# A minibinder for a DUF4145 domain-containing protein from an Actinomycetes bacterium

Target: MPATPDARWTQFQEPTEPGLVKGSIVSFDGLERVAASWPEILPAELDHGTASLLRTARSLFVHAWFDYEFLAIACLTALQAVEAAVRDLYPEASKVPFARLVQRARTQGVLSEAMADLADTAVELRNLVAHPEQLVAFSPGMAESVLENSHRLVAVLAASLRERDDRHKQPPLQSDE

Starting binder: VIFSEELEEIYYKFAKSMIKLVKEIVYKPIDKNKDLSPEQKKRAKKNVDEVLEILGEEQLESIFQ

Modelled complex:
Amino acid sequence: MPATPDARWTQFQEPTEPGLVKGSIVSFDGLERVAASWPEILPAELDHGTASLLRTARSLFVHAWFDYEFLAIACLTALQAVEAAVRDLYPEASKVPFARLVQRARTQGVLSEAMADLADTAVELRNLVAHPEQLVAFSPGMAESVLENSHRLVAVLAASLRERDDRHKQPPLQSDE
Amino acid sequence: VIFSEELEEIYYKFAKSMIKLVKEIVYKPIDKNKDLSPEQKKRAKKNVDEVLEILGEEQLESIFQ
Repeated sequence: MPATPDARWTQFQEPTEPGLVKGSIVSFDGLERVAASWPEILPAELDHGTASLLRTARSLFVHAWFDYEFLAIACLTALQAVEAAVRDLYPEASKVPFARLVQRARTQGVLSEAMADLADTAVELRNLVAHPEQLVAFSPGMAESVLENSHRLVAVLAASLRERDDRHKQPPLQSDE
Repeated sequence: VIFSEELEEIYYKFAKSMIKLVKEIVYKPIDKNKDLSPEQKKRAKKNVDEVLEILGEEQLESIFQ
């Protein structure tokens, strides 16, 4: 049988003035255009696993047209990519709990205060989303924002890693480790 | 769309933290620009703050879309 739109996309359609978005019908092509607007996934700048998570999150977001529950799963997947991008800063510390990696990165100055706050908050959000019994139905607007912000954060993290690698002088760093 | 107060609170925290990061990235080139006077730097940062306030409001409002 052909796939049909999830009914929840139409259940809050309300007439509005032309050009107003609130309550408007979304389409499969519309979701594709939204995902295409997010920071580009550049294979040369990202670890393969991190890039794969972001591509999967985009696919889940667009296919939420057929299953509204994919919005939350897309967000979860994108937040996992954020964690993967942070872990790329410490490839030899794969067994360290994520919260301790973020604290270490903050203390060592590898992450700015803003980046560390974002990484901590992304993990909090991921952990909450993983509990579907709270019936956290992601609105399309919230999902769009989480996905865009996750793509942007990963891009910033990848750029920070590249900058650190380009300036790889380490004598002061071993005094702290 | 119905969501818990806990999800909303964490989402707002995440969205605000992203705006803070964007501000940090944009402020650094302004501060390092030797062609700008202290008064010009202050004005440029104020303009950035105004733009980021609008973007932050849009992200917070997205919960209801």

The site is a largely helical face of the target, with nonpolar residues such as L118, L125 and M142, polar ones such as S145 and N149, and a loop around S139. The 65-residue binder meets it with two helices. Residues numbered above 65 are the target's, and the rest are the binder's unless marked otherwise.

All structures and effects on binding here are a model's predictions, not measurements. Each design is made from and compared with the parent, the best design so far.

## Along the first helix

Q: Do S4K and I25W damage the interface? Loop residue S4 grazes target Q134 and V136, and I25 rests against V156.

A: Yes, binding likely suffers badly, and the binder has no reliable placement. Tryptophan may be too bulky beside V156, though the lysine could also contribute.

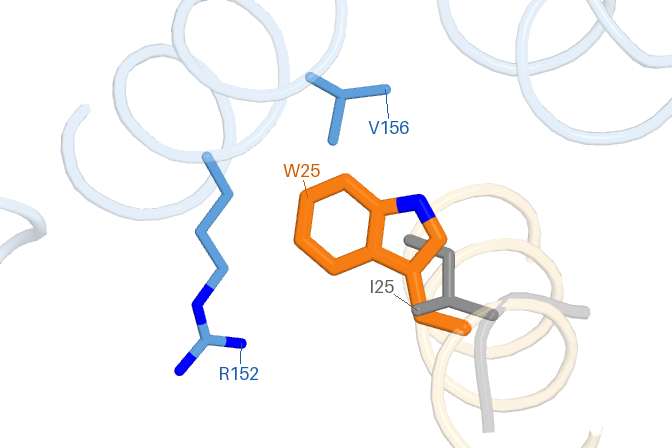
I25W beside target R152 and V156, with the old side chain gray, the new one orange and target residues blue. Each close-up shows one of several predicted models, with close polar atoms joined by dashes; the text counts only contacts that most of the models share.

Q: Would I regret ordering L7S, I10V and K13R? L7 touches target L128, V136, F138 and M142, I10 touches E124, L125 and L128, and K13 lies against T121 and salt-bridges E124.

A: Probably; predicted binding gets worse, and the docking becomes uncertain. Small, polar serine at the nonpolar contact of L7 is a plausible cause, since the other substitutions are conservative.

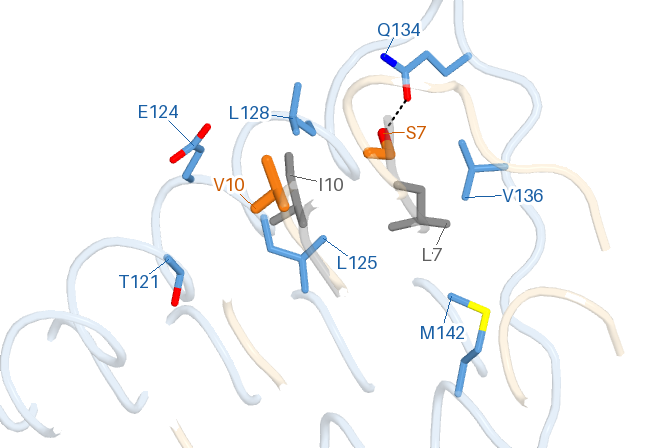
I10V and L7S with target E124, L125, L128, V136 and M142.

Q: E6 leans on target L128, while M18 nestles among L118, N149, R152 and L153. Do E6K and M18D make a better, worse or equivalent binder?

A: A much worse one, by prediction, with no dependable complex. Aspartate probably pays heavily for putting a charge between leucines and lacks methionine's reach.

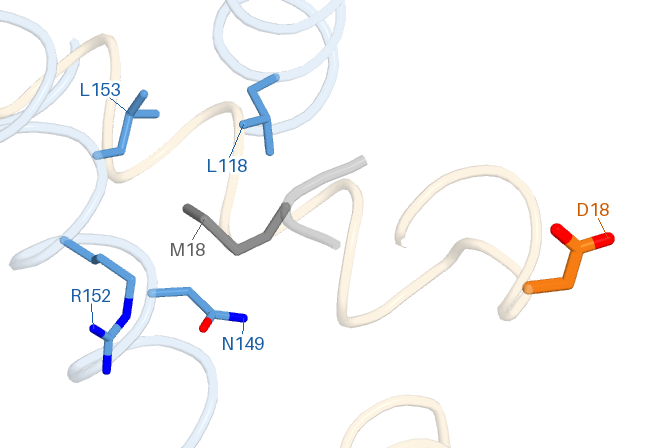
M18D overlaid on the parent's pose, with target L118, N149, R152 and L153.

Q: Do F14R and K20E leave binding unchanged? F14 sits among target L118, T121, A122, L125, V146 and N149, whereas K20 just brushes A114.

A: No, predicted binding falls sharply, and the model cannot settle on an arrangement. Replacing an aromatic ring with a charged chain in this mostly nonpolar pocket is the likelier cause.

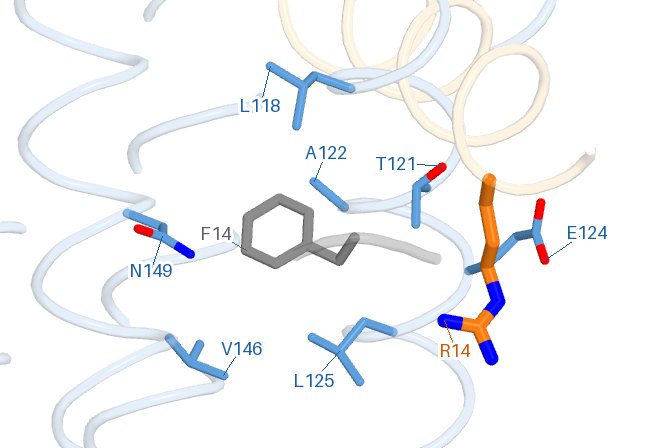
F14R overlaid on the parent's pose, with target L118, A122, L125 and V146.

Q: Do I10Y, K20R and S62I harm the interface? I10 contacts target E124, L125 and L128, and K20 grazes A114. S62, in the second helix, lies against G141 and hydrogen-bonds to it, S139 and M142.

A: Yes, binding likely suffers, and no trustworthy geometry emerges. Tyrosine or isoleucine may crowd a close approach, but their effects cannot be separated.

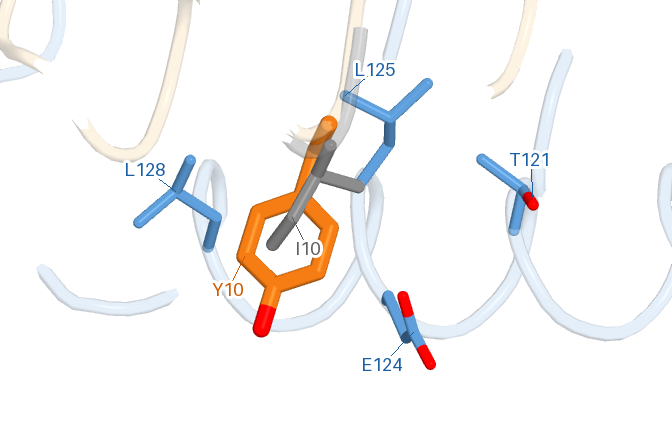
I10Y with target T121, E124, L125 and L128.

Q: Are F3Y and I10A an order I'd regret? Loop residue F3 lightly touches target A137 and M142, and I10 rests on E124, L125 and L128.

A: No, predicted binding improves, and this becomes the parent. Y3 only grazes A137, while A10 keeps E124 and L125. Both A10 and L7 lose L128, but F14 now reaches L79. A smaller residue at 10 may let the helix settle closer, though the tyrosine may share the credit.

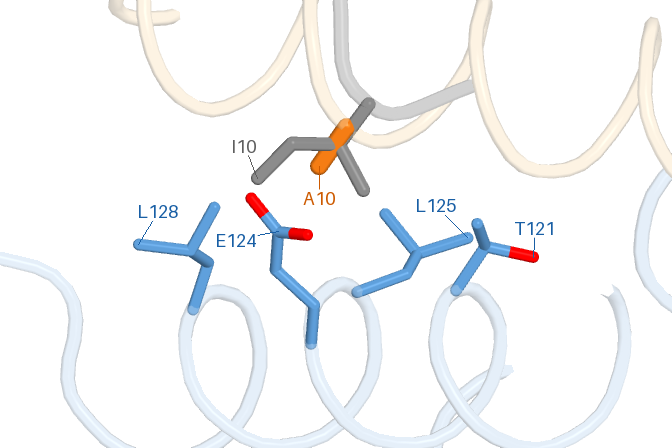
I10A with target T121, E124, L125 and L128.

## Across both helices

Q: M18 fits against target L118, N149 and R152, and S62 hydrogen-bonds through its backbone to S139 and M142. With M18D and S62A, is the binder better, worse or equivalent?

A: Far worse, the model predicts, and its position is unresolved. Alanine can still make backbone bonds, and M18D has now appeared in two large losses, so suspicion falls on the aspartate.

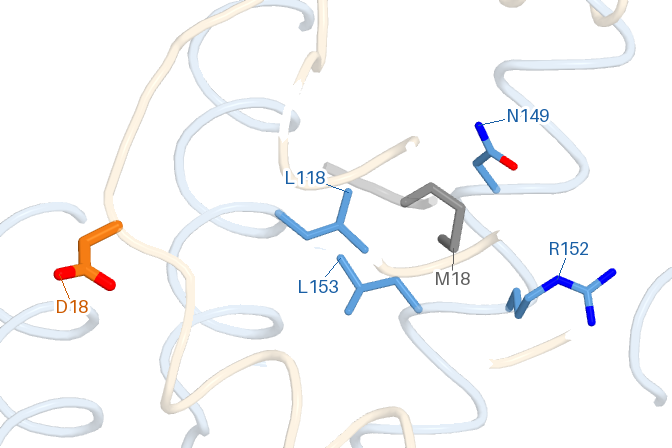
M18D superposed on the parent's pose, with target L118, N149, R152 and L153.

Q: E6 lies against target L128, and A15 skims N149. Does binding stay the same with E6K and A15V?

A: No, predicted binding goes up, and both substitutions are kept. K6 and V15 have the same partners as before, so their own contacts do not explain the gain. Elsewhere, Y11 adds L125, Q59 adds S145, and S62 regains its bond to the G141 backbone. E6K is evidently tolerable here, which further implicates M18D in their earlier pairing.

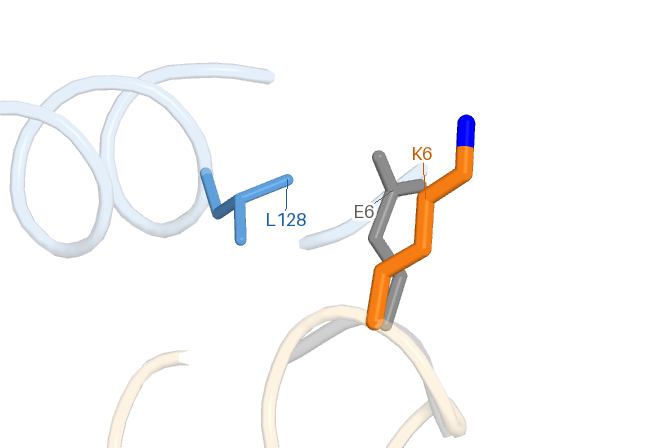
E6K beside target L128.

Q: Do V22L, I25L and L55E damage the interface? I25 touches target V156, while V22 and L55 have no lasting target contact.

A: No, they likely benefit binding, and all three pass into the new parent. L22 brushes R152, and L25 only grazes V156. E55 forms a salt bridge with R152 despite the like charge of nearby E148. That bridge plausibly drives the gain, although it is not tested alone.

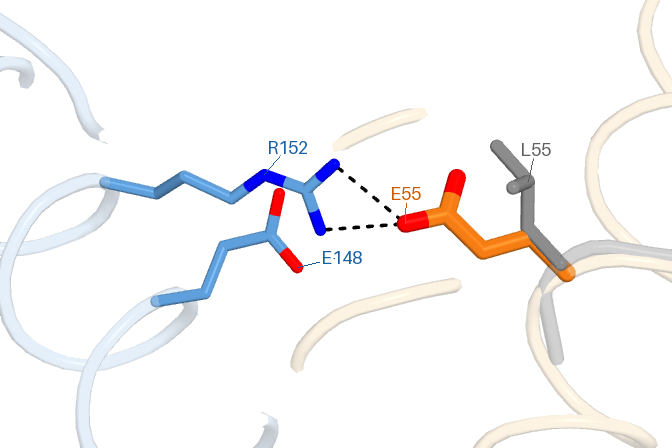
L55E with target E148 and R152.

Q: Would I regret Y3F and E55R? In this parent, Y3 rests on target F138 and M142 and hydrogen-bonds to S139 and its backbone. E55 pairs with R152, close to E148.

A: Probably; binding is predicted to weaken. F3 keeps the packing but, lacking a hydroxyl, loses the hydrogen bonds. R55 bridges to E148 instead of R152. Either the lost bonds or the exchange of charge partners could be responsible.

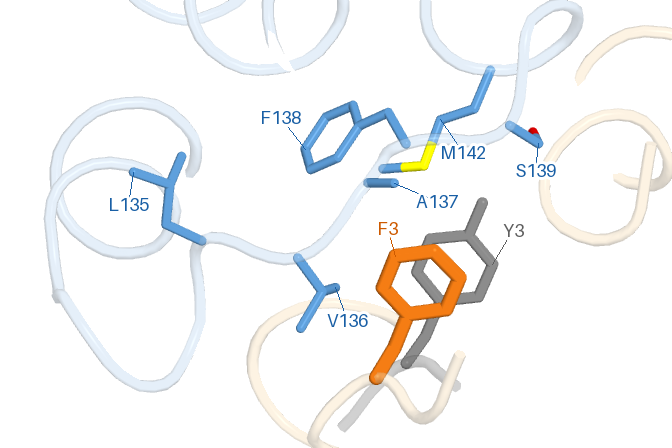
Y3F with target F138, S139 and M142.

## The second helix and the chain ends

Q: E55 salt-bridges target R152, and Q59 lies against S145 while hydrogen-bonding to N149. How do E55F and Q59V rate: better, worse or equivalent?

A: Much worse, by prediction. F55 finds no stable partner, and V59 hardly reaches S145. F14 also loses L79, M18 loses R152, and S62 loses its G141 hydrogen bond. Nonpolar side chains cannot replace the two polar links, which probably help seat the whole binder.

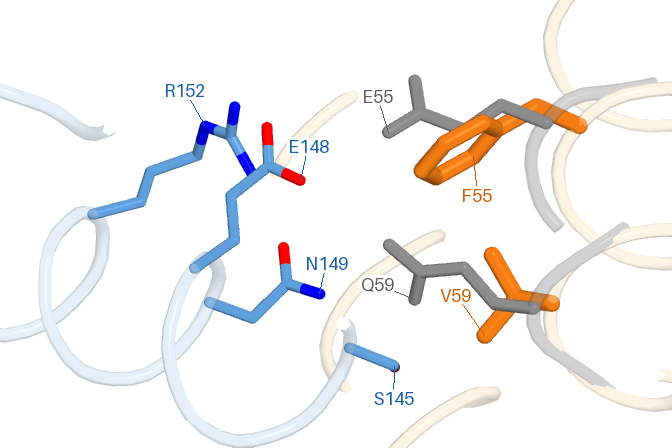
Q59V and E55F with target S145, E148, N149 and R152.

Q: Do I2T and Q65N leave binding unchanged? I2 has no regular target contact, and Q65 brushes the target's L20, V21, S139, P140 and G141.

A: Yes, predicted binding is about the same, and the parent stays. T2 remains free, and N65 skims only S139, P140 and G141. Y3 trades S139 and M142 for L128, including a hydrogen bond to its backbone, and Q134. The ends seem able to rearrange at little cost.

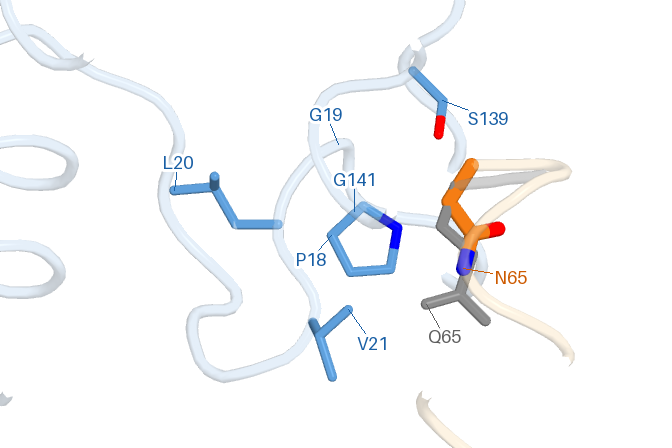
Q65N with the target's L20, V21, S139 and G141.

## The aromatic residues and the polar patch

Q: K13 touches target T121 and pairs with E124, while F14 occupies the pocket lined by L79, L118, L125 and V146. Do K13L and F14A hurt the interface?

A: Yes, binding likely suffers severely, and no convincing complex forms. Alanine presumably leaves the pocket empty, and leucine cannot make the salt bridge. Both replacements of F14 accompany large losses, suggesting that the pocket needs nonpolar bulk.

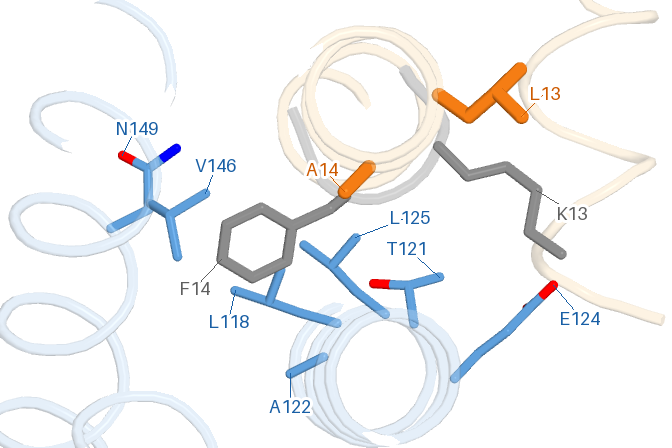
F14A and K13L overlaid on the parent's pose, with target L118, T121, E124, L125 and V146.

Q: Are Y11L and Q59T substitutions I'd regret? Y11 contacts target L125, M142 and V146 and hydrogen-bonds to S145. Q59 touches S145 and bonds to N149.

A: Probably; predicted binding gets far worse. L11 keeps only L125 and M142, and T59 merely grazes S145. F14 loses L79, and Y3 and S62 each lose a bond to S139. Both new side chains appear too short to reach the polar patch properly.

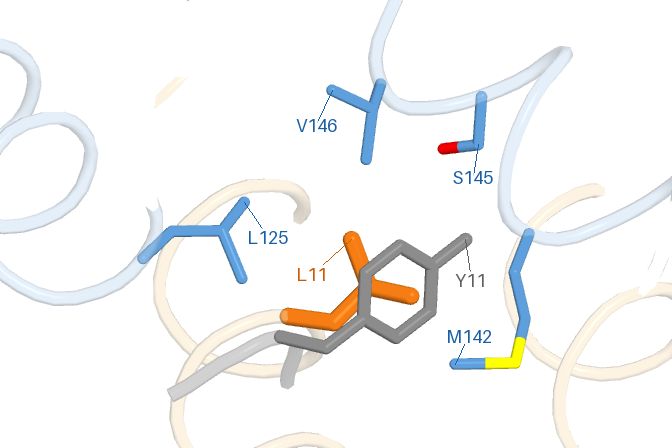
Y11L with target L125, M142, S145 and V146.

Q: Q59 bonds to target N149, and S62 to S139, G141, M142 and S145. Do Q59N and S62E give a better, worse or equivalent binder?

A: A far worse one is predicted. N59 bonds to S145 instead of N149, and E62 touches G141 and M142 without any of serine's hydrogen bonds. Y3 loses its S139 bonds, and F14 loses L79. Asparagine is probably too short, and glutamate too large for this close approach.

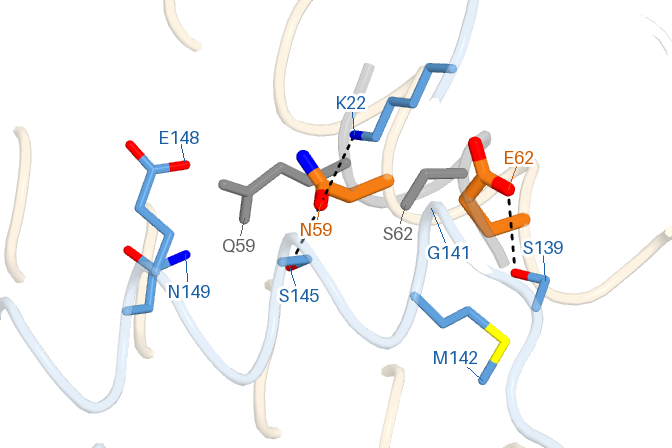
S62E and Q59N with target S139, G141, M142, S145 and N149.

## What this target wants

The best design carries F3Y, E6K, I10A, A15V, V22L, I25L and L55E. It is predicted to bind far better than the start, with a confidently modelled interface.

Final binder: VIYSEKLEEAYYKFVKSMIKLLKELVYKPIDKNKDLSPEQKKRAKKNVDEVLEIEGEEQLESIFQ

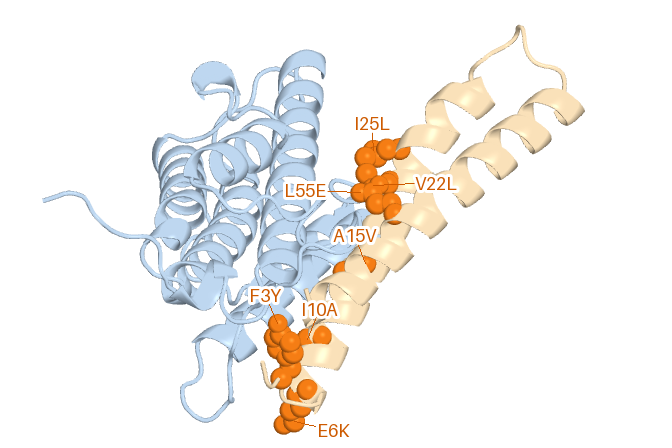
The final complex, with the target pale blue, the binder pale orange and side chains that differ from the start as orange spheres.

Because the substitutions come in groups, each positional preference is an inference. On the first helix, the predictions favor a nonpolar stripe: L7 against target L128 and M142, F14 in the central pocket, and M18 and L21 against L118. They favor small alanine at 10, and tyrosine at 11 to combine packing with a bond to S145. Around this stripe, K13 pairs with target E124, and Y3 offers a hydroxyl to the S139 loop.

On the second helix, they favor polar side chains of the proper length: E55 for target R152, Q59 to reach N149, and small S62 beside G141. Positions 2 and 65 appear tolerant. The predictions argue against charge or lost bulk at 14, aspartate at 18 and shorter residues at 11 or 59, and less clearly against serine at 7 or large residues at 10, 25 and 62.